The target was the bacterial Tse2 ADP-ribosyltransferase toxin domain-containing protein.

Target sequence: MRARISHELALLRRHFGDVEHAEANGEDWFRIPRYVLPDGWRMGDKAVSELPVCFLVKGNYPGDAPYGFLTPAGLNFKGAAPNNTGAPPSTPPFSGEWLHFSWSVENWSATADVGKGSNLLAWVRSFIVRLQEGA

Starting nanobody (VHH) sequence: EVQLVESGGRLVRTGGSLRLSCAASGDTNSVFSYGWFRQAPGKEREVVAEIVAYSGRTWHADFVKGRFTISRDNAKNTVYLQMNSLKPEDTAVYYCAALGIFSLVNEYDHWGQGTQVTVSS

All structures and outcomes here were predicted rather than measured, and real binding may differ.

## Variant 1: positions 104, 105 and 106

The CDR3 mutations L104->K, V105->S and N106->D gave a far better predicted binder, which became the running best. Binder N106 had only rested against target L121. D106 kept that contact, formed a salt bridge with target R125, and hydrogen-bonded to N119 and, backbone to backbone, to G115. Binder K104 traded the leucine's contacts with target V105, N107 and S118 for a hydrogen bond to the target E106 backbone, while binder S105 added packing against target K116. The new charge pair plausibly helped, although no mutation was tested alone.

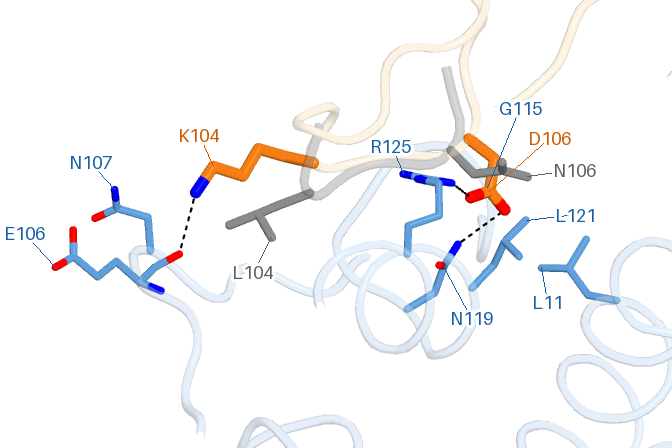
L104->K and N106->D near target E106, N119 and R125, with old side chains in gray, new ones in orange and target residues in blue. Only one of the repeated predictions is pictured each time, with dashes for its possible hydrogen bonds; only those that persist from model to model count as bonds in the text.

## Variant 2: positions 54 and 106

The predicted effect of Y54->D with D106->Y was negative. Binder Y106 lay against target G117, S118 and A122 and hydrogen-bonded to S118, but lacked the aspartate's bonds to G115, N119 and R125. In CDR2, D54 touched target V36 in place of the tyrosine's contacts with I128 and Q132. Either loss could have contributed.

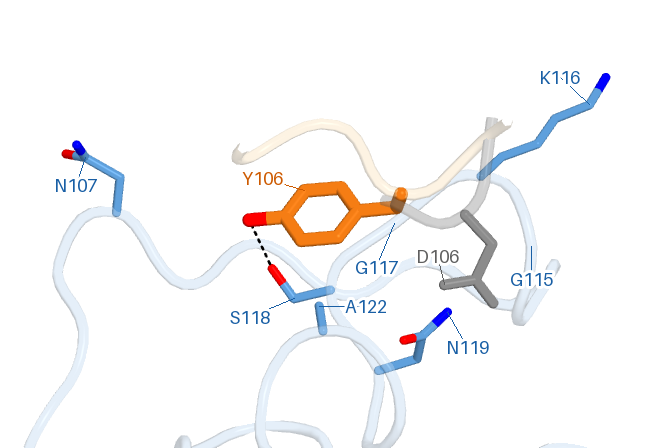
D106->Y beside target G115, G117, S118, N119 and A122.

## Variant 3: position 105

S105->A alone made a much poorer predicted binder. The serine had packed against target K116 and G117 and bonded through its backbone to R125, whereas alanine touched only L121. Neighbouring binder D106 also lost its salt bridge to target R125, suggesting that the serine hydroxyl helped hold this stretch of CDR3 in position.

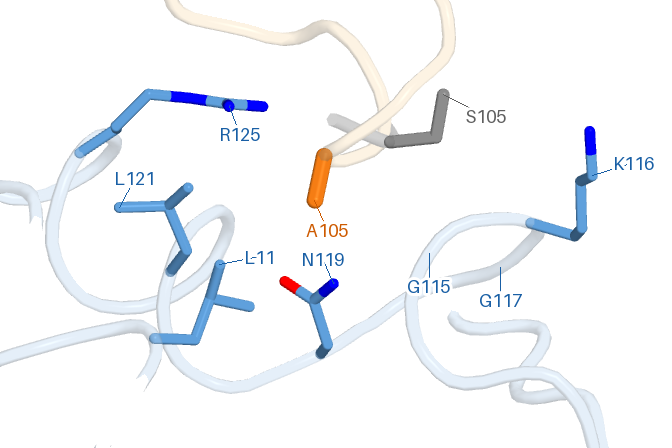
S105->A with target K116, G117, L121 and R125.

## Variant 4: positions 57 and 106

R57->M with D106->E left predicted binding about the same, and the pair was not carried forward. Binder E106 reproduced the aspartate's bonds to target G115, N119 and R125, so the site appeared to accept either acid. Binder M57 still touched target H15 but gave up the arginine's packing against F16 and G17 and its hydrogen bonds to the R13 and R14 backbones. Those contacts may have been dispensable, unless the mutations offset each other.

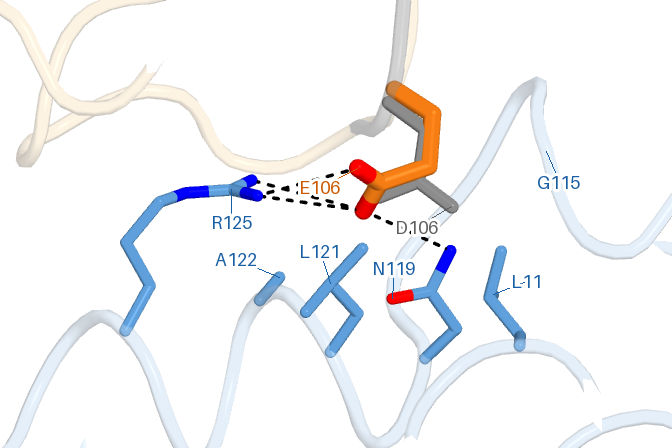
D106->E among target G115, N119, L121 and R125.

## Variant 5: positions 32, 55 and 102

Combining F32->Q, S55->L and F102->M had a strongly negative predicted effect. The binder could not be placed reliably, so its new contacts were unknown. In the running best, CDR1 residue F32 had nestled among target H15, F16, L121, R125 and I128, while binder S55 grazed target V36 and binder F102 lay against target V129. Removing the extensively packed F32 ring was a plausible but unproven cause.

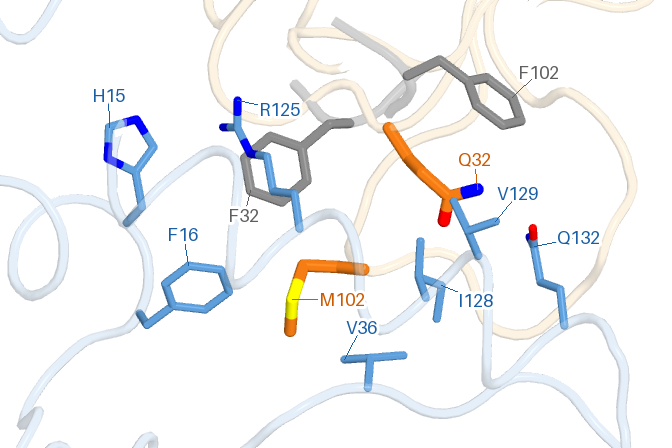
F32->Q and F102->M with target H15, F16, R125, I128 and V129.

## Variant 6: position 29

N29->Q was roughly neutral for predicted binding and was not retained. Binder N29 had only brushed target Q132, and the longer glutamine found no consistent partner. At this peripheral CDR1 position, exchanging one amide for another apparently mattered little.

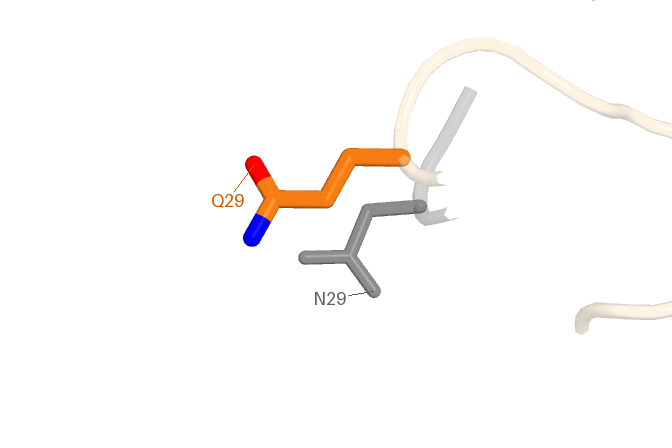
N29->Q, with no target residue near enough to be drawn.

## Variant 7: position 102

With F102->R, the design became a far better predicted binder and the new running best. Both side chains packed against target V129, so the contacts did not explain the gain. Arginine can lay its aliphatic stem against a nonpolar residue while keeping its charged tip in water, which may have suited this site better than a wholly hydrophobic side chain.

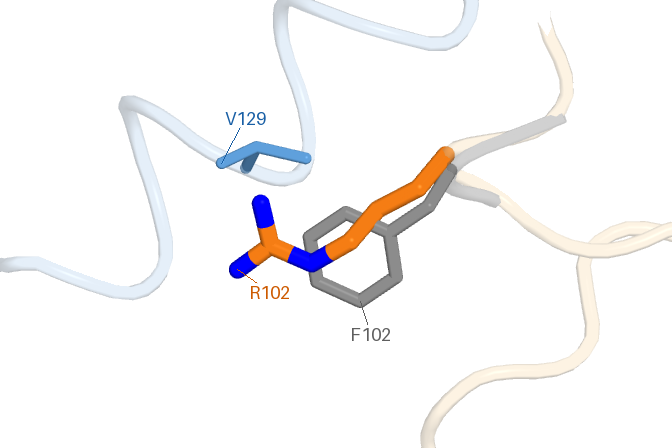
F102->R next to target V129.

## Variant 8: positions 102 and 104

R102->L together with K104->T produced a much poorer predicted binder. Binder L102 scarcely reached target V129, and binder I101 lost its packing there too. Binder T104 lacked the lysine's hydrogen bond to the target E106 backbone and only skimmed G117, S118, A122 and R125. Both replacements were shorter and uncharged, so reach or charge may have mattered at either position.

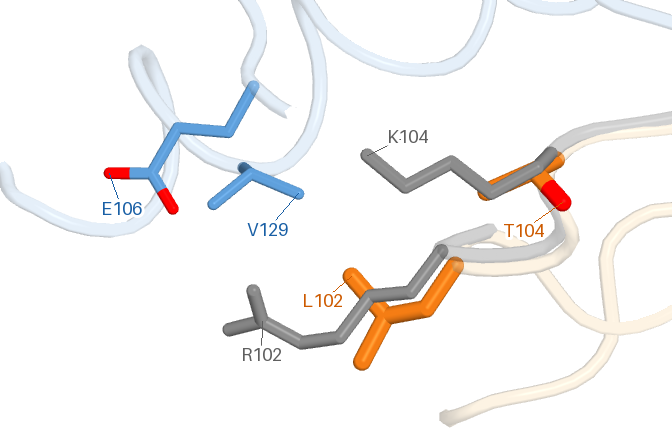
R102->L and K104->T with target V129 and E106.

## Variant 9: positions 54 and 100

For Y54->L with G100->D, the predicted effect was positive, and both mutations joined the running best. Binder L54 gave up the tyrosine's hydrogen bond to target Q132 but packed against V36 as well as I128, a nonpolar pair that should suit leucine. Binder residue 100 had only marginal contact with target R125 before and after. Elsewhere, binder K104 gained a backbone-to-backbone hydrogen bond with target S118, so improved packing, a shift in CDR3 or both could have been responsible.

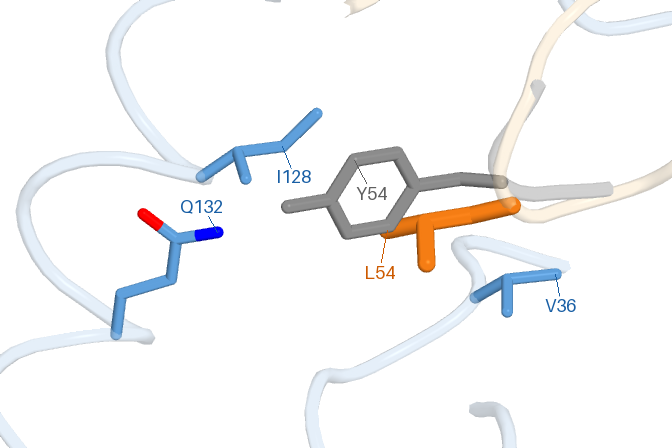
Y54->L beside target V36, I128 and Q132.

## Variant 10: positions 32, 104 and 106

The variant carrying F32->H, K104->R and D106->M was a poorer predicted binder. Binder H32 hydrogen-bonded to target H15 but no longer reached L121 or I128. Binder R104 bonded to the target N107 backbone instead of E106 and S118. Binder M106 kept the backbone bond to target G115 and packed against L11 and L121, but lost the links to N119 and R125. The new contacts apparently did not make up for the old.

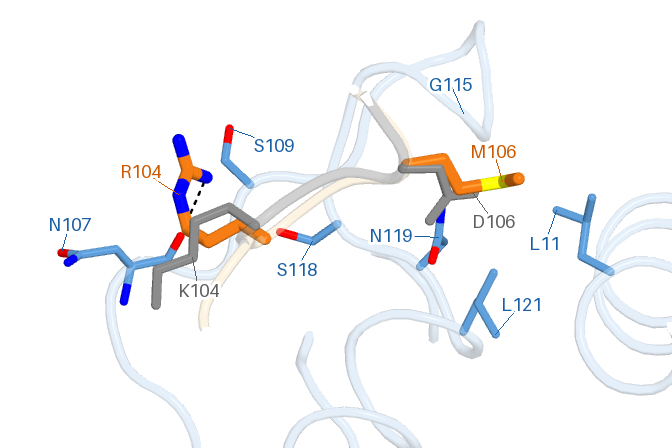
D106->M and K104->R near target L11, N107, G115 and L121.

## Variant 11: position 105

On its own, S105->R had a negative predicted effect. Arginine preserved the serine's contacts with target K116, G117 and R125, so the local contacts offered no explanation. Farther away, binder F32 lost its packing against target L121, as did binder R57 against target G17, hinting that the bulkier residue altered how the nanobody sat.

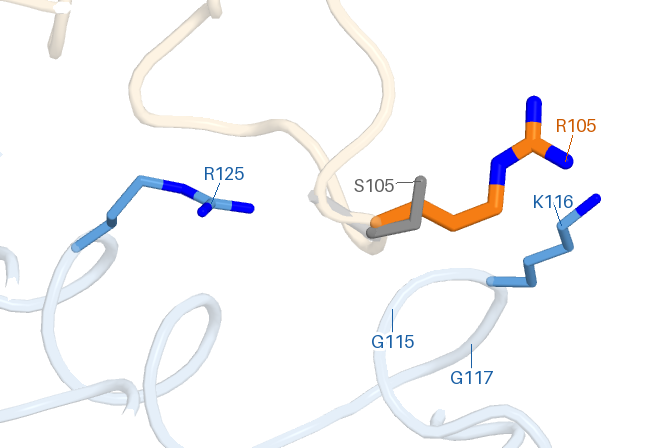
S105->R alongside target G115, K116, G117 and R125.

## Variant 12: positions 32, 101 and 102

F32->E, I101->F and R102->I together yielded a far poorer predicted binder. Binder E32 retained only target R125 from the phenylalanine's partners, and a carboxylate was probably ill suited to that largely nonpolar patch. Binder F101 touched target I128 but no longer V129, which binder I102 only grazed. Packing thinned at every mutated site, so no single mutation could be blamed.

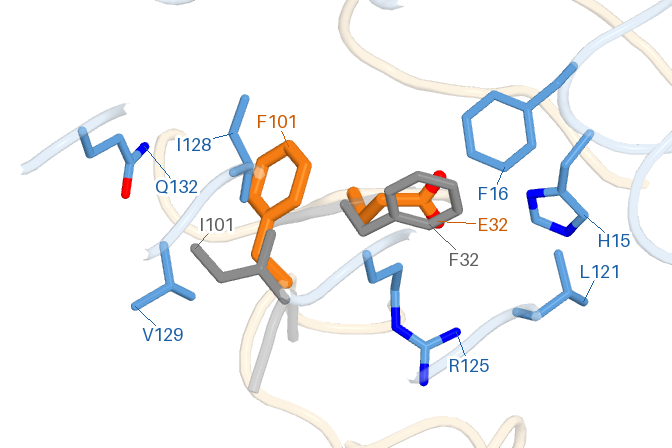
F32->E and I101->F with target F16, L121, R125, I128 and V129.

## Variant 13: positions 54, 99 and 105

The predicted effect of L54->Y, L99->D and S105->V was strongly negative. Binder D99 replaced packing against target R125 with a salt bridge, while binder Y54 lost target V36 and binder V105 lost target K116. Binder R102 also came away from target V129. The added salt bridge did not rescue this combination, perhaps because R125 already had an acidic partner in binder D106.

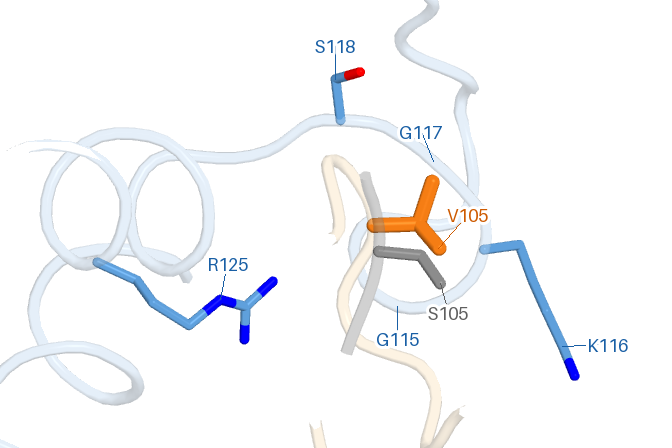
S105->V near target K116, G117, S118 and R125.

## Variant 14: positions 32, 59 and 106

Introducing F32->Y, W59->Q and D106->T resulted in a much poorer predicted binder. Binder Y32 touched only target R125, suggesting that the phenylalanine's site accommodated an added hydroxyl poorly. Binder T106 hydrogen-bonded to the target G115 backbone but lacked the bonds to N119 and R125. Binder Q59 stayed against target R14 and bonded to its backbone, yet the salt bridge from binder E50 to R14 disappeared. These effects could not be separated.

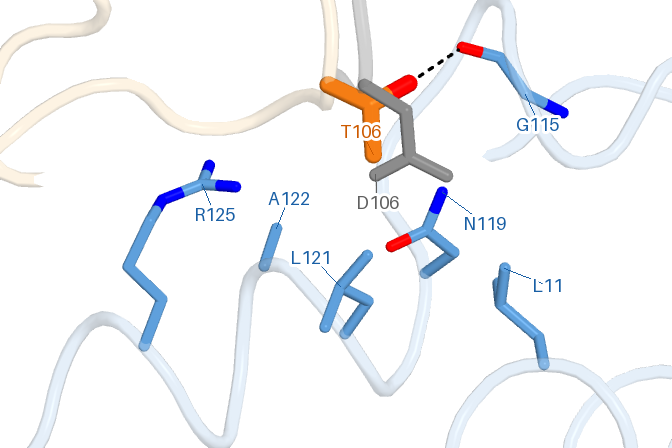
D106->T among target G115, N119, L121 and R125.

## Variant 15: position 105

S105->V by itself gave a poorer predicted binder. Valine maintained the contacts with target K116, G117 and R125, but binder F32 lost target L121 and binder K104 lost its backbone bond with target S118. As with arginine, a side chain larger than serine may have disturbed the fit indirectly.

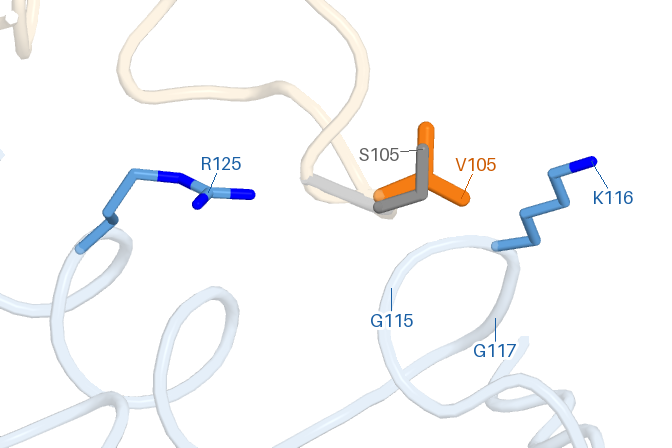
S105->V beside target G115, K116, G117 and R125.

## Overall best design and target preferences

The overall best was variant 9, a far better predicted binder than the start, with a confidently modelled interface. It carried Y54->L, G100->D, F102->R, L104->K, V105->S and N106->D.

Final sequence: EVQLVESGGRLVRTGGSLRLSCAASGDTNSVFSYGWFRQAPGKEREVVAEIVALSGRTWHADFVKGRFTISRDNAKNTVYLQMNSLKPEDTAVYYCAALDIRSKSDEYDHWGQGTQVTVSS

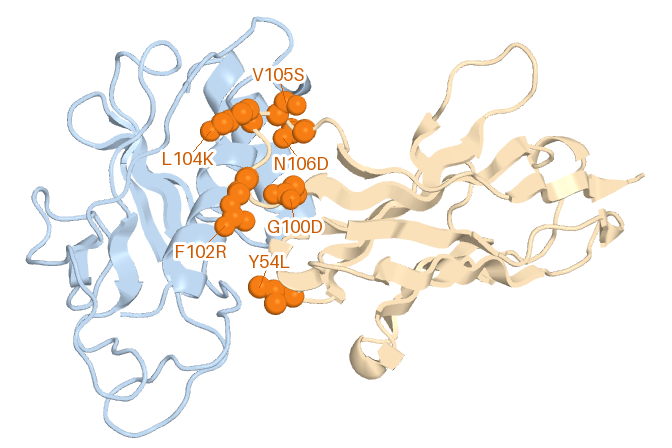
The final complex, with the target in pale blue, the binder in pale orange and side chains differing from the start as orange spheres.

The predictions favored a polar CDR3 segment against target R125 and the G115 to N119 loop. This meant an acid at binder position 106, serine at 105, and lysine at 104 reaching the target E106 backbone, with the backbones of binder S103 and S105 bonding to target R125. Around it they favored hydrophobic packing: binder F32 among target H15, F16, L121, R125 and I128, binder L54 against target V36 and I128, binder L99 against target R125, and binder I101 against target I128 and V129. Arginine was preferred at binder position 102, beside target V129, while binder E50 and W59 held target R14.

Single mutations gave the firmest evidence, supporting arginine over phenylalanine at binder position 102 and serine over alanine, valine or arginine at 105. Less directly, the combined mutations argued against polar or charged replacements for binder F32, uncharged residues at 106, shorter neutral side chains at 102 and 104, and an extra acid at 99.